Q: The target is a protein annotated as twin-arginine translocation pathway signal, from Rhodobacterales.

Target sequence: MPKDRVCATDTALPVTRRAALTGAAALAASLPPASSVMAGASEDPILPLYREWVQARKDWYALADLPGNEDWDSPETIEAQDREDRAFWALCDLTPCSMEGVAALAHVLWVLDGPSVVPTHPEYADQCAWPENRLLAAIWRAGSGQTGLPGAA

Starting minibinder: MFKSKKEQRQVELLIEAAKKHPEKLEKYFEENGVAIQIKVKYEKLIEAIEKAKTEEDKEKAAKKAQDILQYMGHEGQGGDLLAFMKELLK

Here is the predicted structure of the unmutated complex.
């Protein structure tokens, strides 16, 4: 079973589909119940990882400004970066199962590959008008239900 | 190591600029009022580039460049730096 709607399941039980001898399409409705209501989680697994990614980046910037941390090599700074990296690579291995998860991935990609300048920069509007950035922003708007553009960093 | 091709190209650009024009890039940082953390990390980037022998050493240099670009991007100074380096290496 390639795609599940159950976000929290760990791919529990792909179910083979077989046409019934009579060709009765009603048997397709016998899909296994376990795959649709997985215990324990109701939230897209993208979302906790995305929030961790956001928080780890925020923590890193806060630590980067501290006196005595000009080398950005304190244990806390290294740990924040490790948290961001783990969240990022884990996100790369998941398929969202919610529109909020789609928006989260779009935002991550916007930060990595979107405009190369911040919103206050004179070139920001021009870069946001580049076709790839317009497409990515449209995906983010569709997923988030918001207007405008994804946030910077 | 790199999370995107764009990040890779920007890191490579910074390393190339630091190799070919270390004093001009240092002057750029001074004249544009970058945070002390950037100046400190740039000095360490230069040392890492000069001493790099192995692929592991090159990865460590790339990491320093990534951190510089990340911090400058957060401070709103990344786009101007990228434009300067592109002009410098033209």
């Amino acid at each position: 079973m390639p795609k599940d709607r159950v976000c929290a399941t760990d791919t529990a039980l792909p179910v083979t589909r077989r046409a019934a001898l009579t060709g009765a399409a009603a048997l397709a409705a016998s899909l296994p119940p376990a795959s649709s209501v997985m215990a324990g989680a109701s939230e897209d697994p993208i979302l906790p990882l995305y929030r961790e990614w956001v928080q780890a980046r925020k923590d890193w910037y806060a630590l980067a400004d501290l006196p005595g941390n000009e080398d950005w090599d304190s244990p806390e700074t290294i740990e924040a970066q490790d948290r961001e990296d783990r969240a990022f690579w884990a996100l790369c291995d998941l398929t969202p199962c919610s529109m909020e998860g789609v928006a989260a991935l779009a935002h991550v990609l916007w930060v990595l590959d979107g405009p190369s300048v911040v919103p206050t920069h004179p070139e920001y509007a021009d870069q946001c008008a580049w076709p790839e950035n317009r497409l990515l922003a449209a995906i983010w708007r569709a997923g988030s239900g918001q207007t405008g553009l994804p946030g910077a960093a | 190591m790199f999370k995107s091709k764009k990040e890779q190209r920007q890191v490579e650009l910074l390393i190339e600029a630091a190799k070919k024009h270390p004093e001009k890039l240092e002057k750029y940082f001074e004249e544009n009022g970058v945070a002390i953390q950037i100046k400190v990390k740039y000095e360490k980037l230069i040392e890492a580039i000069e001493k790099a022998k192995t692929e592991e050493d090159k990865e460590k240099a790339a990491k320093k460049a990534q951190d510089i670009l990340q911090y400058m991007g957060h401070e709103g100074q990344g786009g101007d730096l990228l434009a300067f380096m592109k002009e410098l290496l033209k």

A: All structures and outcomes here are computed predictions, with nothing measured in a lab.

Q: Binder D67 lies against target W60 and W72 and hydrogen-bonds to Q81. What does D67R do?

A: The modelled interaction gets stronger, making this the current lead. Arginine keeps both tryptophan contacts and forms a salt bridge with target E84. A long, positive side chain probably suits this aromatic patch with acidic neighbors.

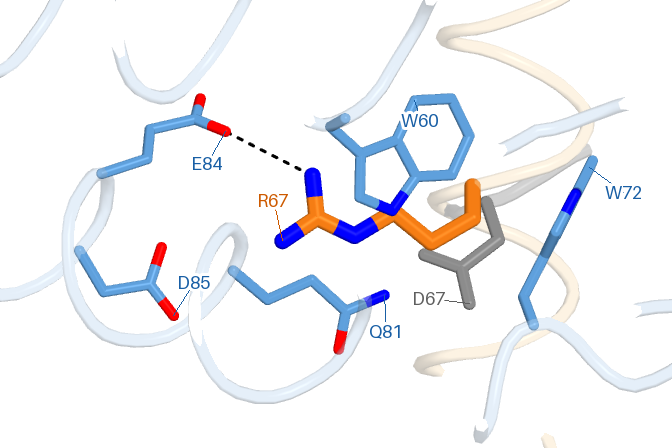
D67R beside target W60, W72, Q81 and E84, with the old side chain gray, the new one orange and target residues blue. Only one of the repeated predictions is pictured each time, with dashes for its possible hydrogen bonds; the description keeps to bonds found in a majority of the models.

Q: Binder G73 grazes target V118, and H74 rests on Y61. How about G73F with H74Y?

A: The mutant ranks about level, so neither change is kept. F73 reaches target S116, while Y74 touches Y61 and A153, but the added contact brings no clear gain.

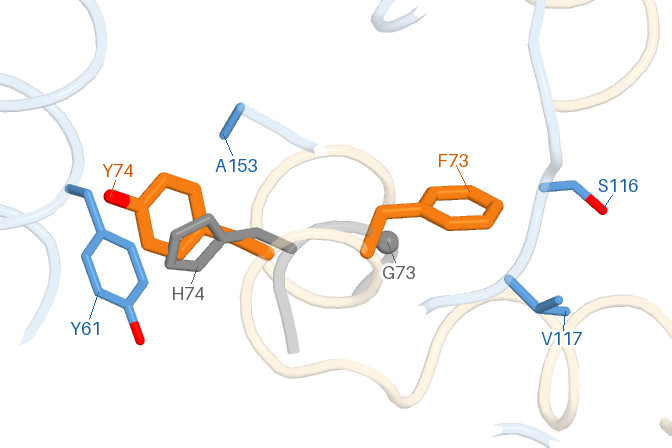
G73F and H74Y with target Y61, S116, V117 and A153.

Q: Suppose H74Y comes instead with G78L, replacing a glycine that skims target S116?

A: This pair ranks higher and becomes the current lead. Y74 now hydrogen-bonds to target R57 and lies against W60 and Y61, while L78 meets S116. Both may improve the fit, though neither is tested alone.

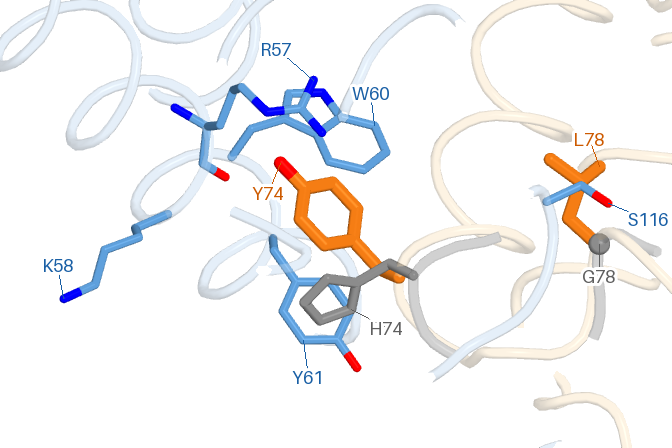
H74Y and G78L with target R57, W60, Y61 and S116.

Q: Binder K41 hydrogen-bonds to the backbone of target N69 and E70 and touches D71 and W72. G79 makes a backbone hydrogen bond with target S116, which L82 brushes. What about K41E, G79V and L82T?

A: They are expected to hurt badly and are dropped. E41 retains only target W72, V79 shifts to V117, and T82 has no lasting contact. An acid beside the target's acidic loop is one plausible cause, but the three changes cannot be separated.

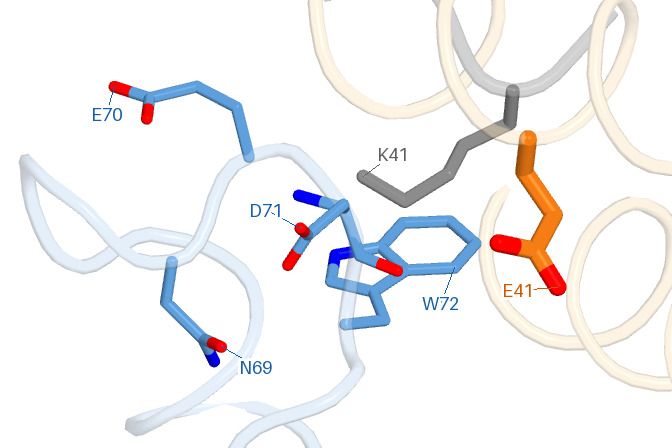
K41E with target N69, E70, D71 and W72.

Q: Binder A61, in helix 4, has no stable target contact. Does A61V matter?

A: The ranking hardly moves, and alanine stays. Valine makes no stable contact either, which likely explains it.

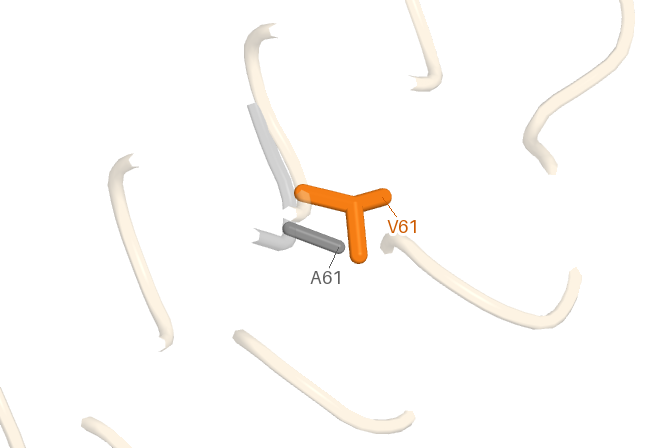
A61V, with no target residue near enough to draw.

Q: And K41I alone, replacing that lysine along the target's N69 to W72 loop?

A: The modelled interaction gets much weaker, so it is discarded. Isoleucine touches only target W72, the binder shifts, and its S4 and K6 lose their hold on target D113. A branched, nonpolar side chain may fit poorly against this polar loop.

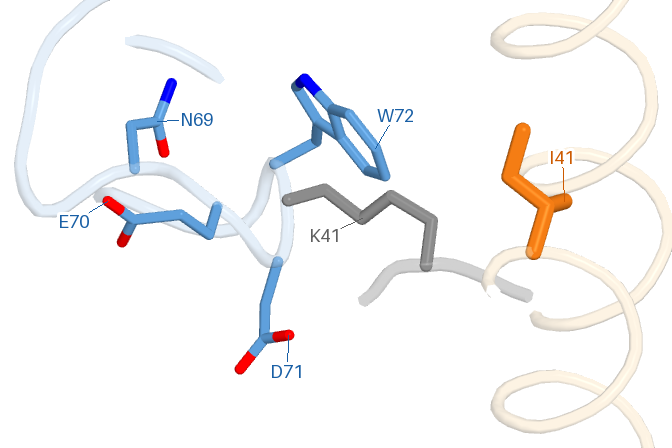
K41I with target N69, E70, D71 and W72.

Q: Binder F2 only brushes target W89, as I38 does W72. What comes of F2P and I38L?

A: There is little predicted difference, and the current lead stands. Both replacements remain at the fringe of the same tryptophans, so little seems to be at stake.

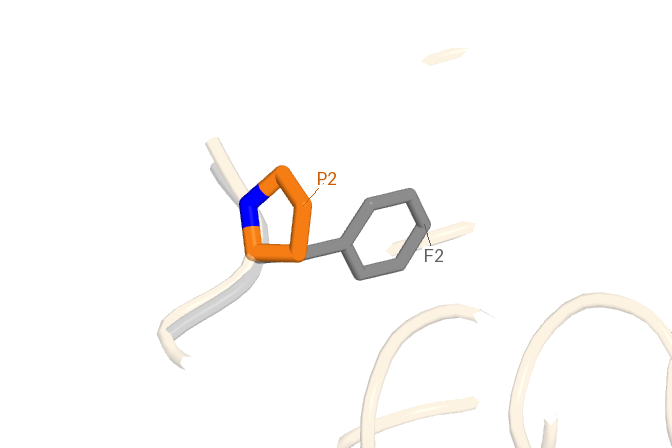
F2P, with no target residue close enough to show.

Q: Binder E7 and K64 lack steady target contacts, and G73 grazes V118. How do E7I, K64Q and G73F fare?

A: Together they are expected to help, and all three enter the current lead. I7 meets target L112, F73 spreads over S116, V117 and V118, and Q64 stays free. New hydrophobic contact is a likely reason, although G73F brought no gain in its earlier pairing and cannot take the credit alone.

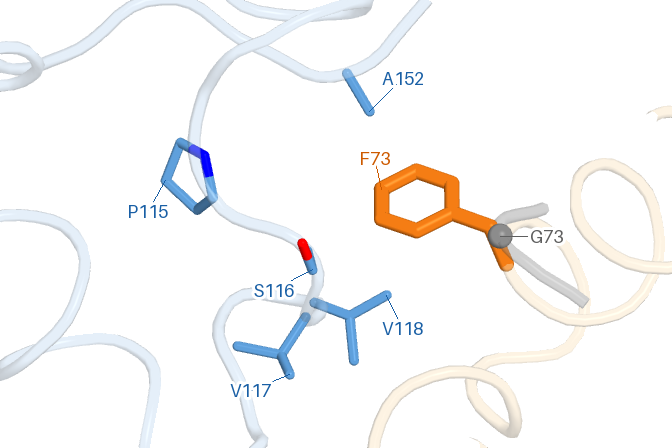
G73F with target P115, S116, V117, V118 and A152.

Q: Binder K3 forms salt bridges with target E84 and D85 and touches F88. Q37 hydrogen-bonds to the backbone of target A64 and D65 and contacts E70 and W72. What about K3R with Q37H?

A: The mutant ranks far lower and is set aside. R3 keeps the salt bridges but approaches the target's positive R57, while H37 trades the backbone bonds for one to the D65 side chain. Either the repulsion or the lost bonds could be responsible.

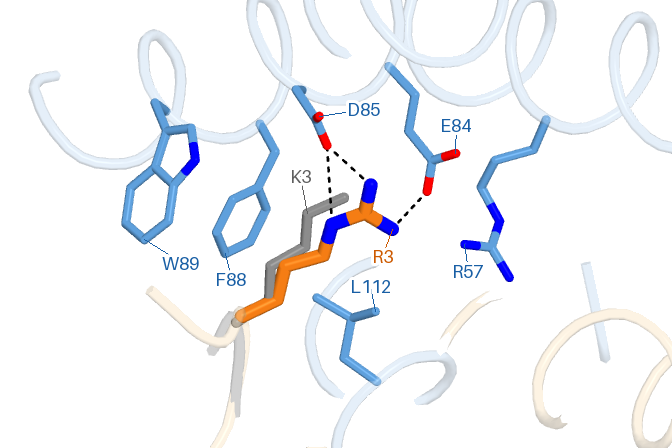
K3R with target R57, E84, D85, F88 and L112.

Q: Binder K41 now touches target D71 and W72, bonding to the D71 backbone, and D80 hydrogen-bonds to H121. What happens with K41G and D80E?

A: The modelled interaction gets stronger, and both join the current lead. G41 has no steady contact, and E80 keeps target H121. Binder K44 takes over the backbone bond, and both K44 and R67 pair with target D73, with R67 leaving E84 and D85. So lysine at 41 is not essential. Glycine may allow a rearrangement that glutamate and isoleucine do not, though D80E could also contribute.

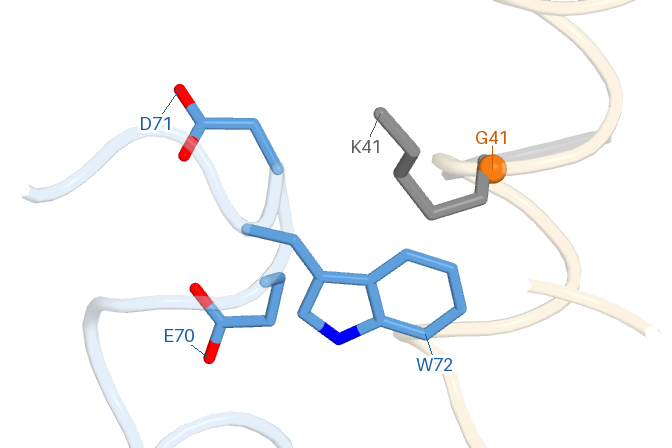
K41G with target E70, D71 and W72.

Q: Binder K3 pairs with target E84 and D85, and I7 leans on L112. What if both become methionine, K3M and I7M?

A: That is expected to hurt a great deal, so both stay as they are. Neither methionine holds on to the target. Binder F2 moves onto target F88, W89 and L112, but apparently cannot make up for the lost salt bridges and isoleucine contact.

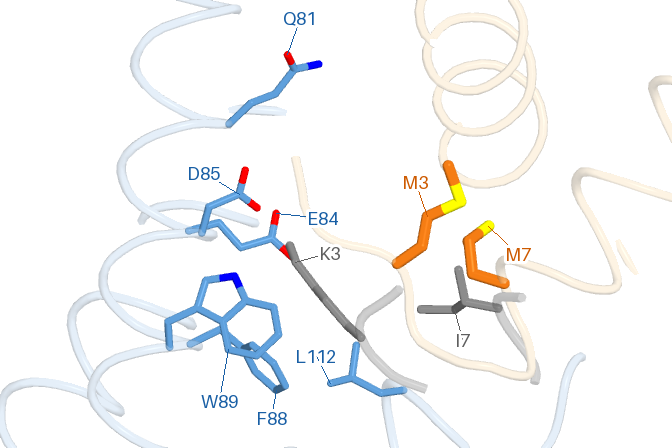
K3M and I7M with target E84, D85, F88, W89 and L112.

Q: Binder Y71 sits among target W60, Y61, A64 and W72 and hydrogen-bonds to D65. F73 covers target S116 to V118 and A152. How do Y71K and F73I do?

A: They rank much lower and are not kept. K71 forms a salt bridge with target D65 but otherwise retains only W72, and I73 makes just glancing contact. The charge pair probably cannot replace the surface two aromatic rings covered.

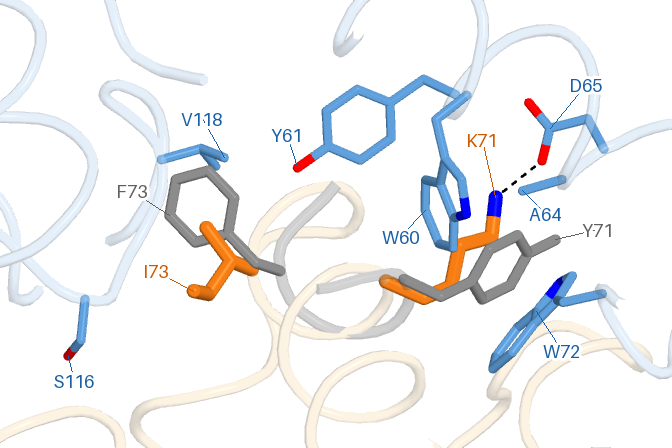
Y71K and F73I with target W60, Y61, A64, D65, W72, S116 and V118.

Q: Binder E75 hydrogen-bonds to target Y61 and lies near the like-charged D65. What about E75L together with Y71D, at that same tyrosine?

A: The modelled interaction gets far weaker, and the current lead holds. The binder cannot be placed reliably, so new contacts are unknown. Aspartate would remove the ring and put a negative charge near target D65, which could explain it.

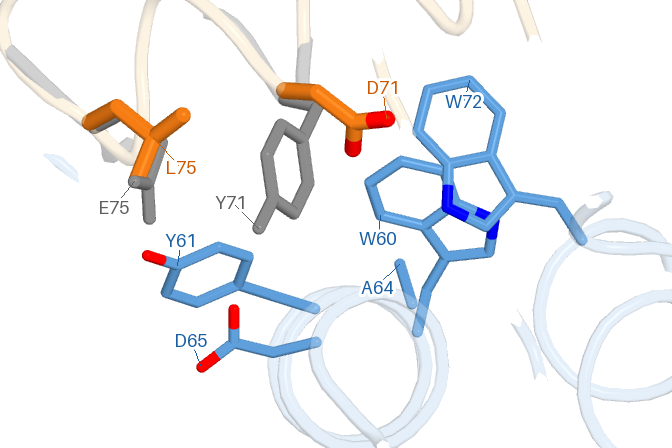
Y71D and E75L laid onto the earlier design's pose, with target W60, Y61, A64, D65 and W72.

Q: Binder Q64 just skims target W72. What does Q64Y bring?

A: A much lower ranking, so glutamine remains. Tyrosine hydrogen-bonds to target D73, while binder K44 loses its bond to the D71 backbone. The ring may disturb that loop's fit, but the contacts do not fully explain so large a drop.

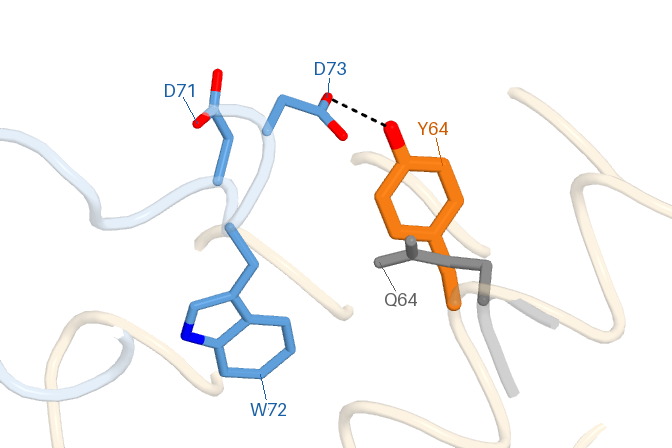
Q64Y with target D71, W72 and D73.

Q: What about E75L alone, at the glutamate beside target Y61 and D65?

A: It ranks much the same and is not adopted. Leucine has no lasting target contact, so the lost hydrogen bond and relieved repulsion may cancel. This points to Y71D as the main problem in the earlier pair.

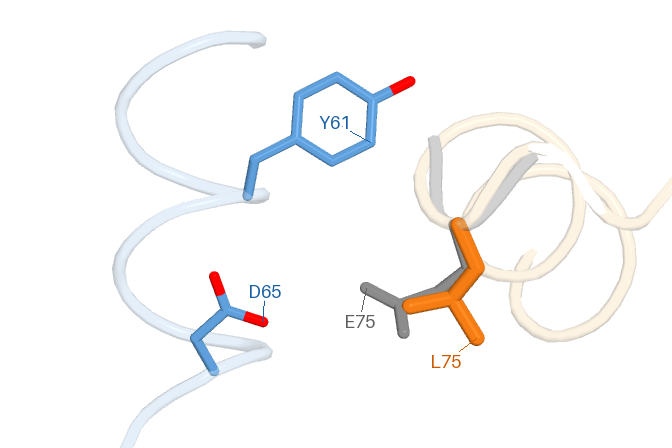
E75L with target Y61 and D65.

Q: Binder Q37 bonds to the backbone of target A64 and D65, and F73 covers S116 to V118 and A152. How do Q37T and F73L compare?

A: The modelled interaction gets weaker, and both are dropped. T37 bonds to target W72 and the E70 backbone instead, while L73 loses V118 and A152. Both shorter reach and reduced coverage may matter.

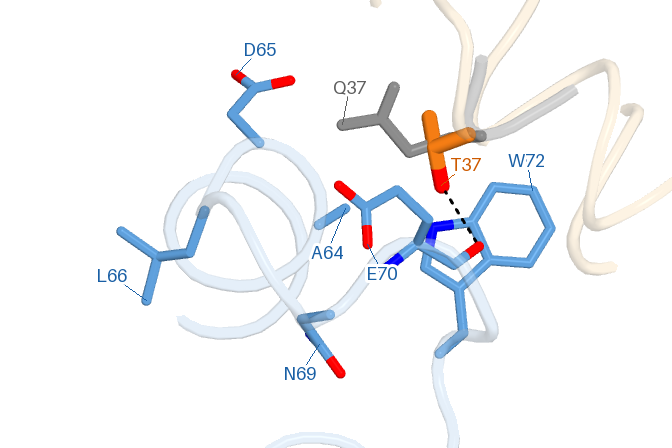
Q37T with target A64, D65, E70 and W72.

Q: Which design ranks best overall?

A: The one carrying E7I, K41G, K64Q, D67R, G73F, H74Y, G78L and D80E. It ranks far above the start, with a confidently predicted interface.

Its sequence: MFKSKKIQRQVELLIEAAKKHPEKLEKYFEENGVAIQIKVGYEKLIEAIEKAKTEEDKEKAAKQAQRILQYMFYEGQLGELLAFMKELLK

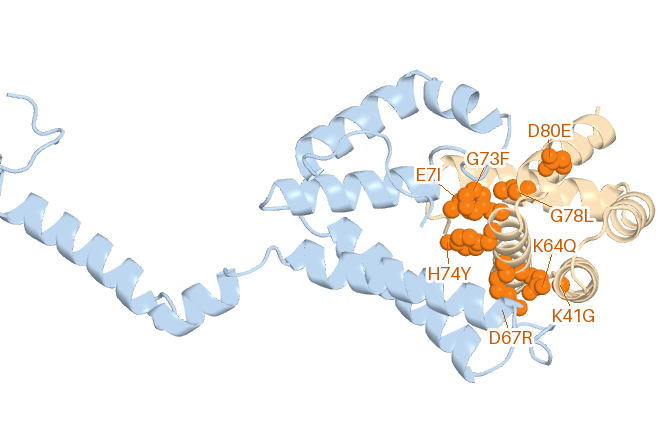
The final complex, with the target pale blue, the binder pale orange and side chains that differ from the start as orange spheres.

Q: What does this target want from a binder?

A: The predictions favor aromatic rings on binder helix 4: Y71 among target W60, Y61 and W72, Y74 by R57 and Y61, and F73 over S116 to V118. They also favor positive side chains near the target's acids, with binder R67 and K44 at D73 and K3 at E84 and D85. Binder I7 supplies a nonpolar contact with target L112, and Q37 reaches the backbone of A64 and D65. Much of this evidence comes from combined changes.

They disfavor charged replacements for Y71, tyrosine at 64, and isoleucine or possibly glutamate at 41, where the best design has glycine. Mutants replacing binder K3, Q37 or F73 also rank lower, while the substitutions at 2, 38, 61 and 75 make little predicted difference.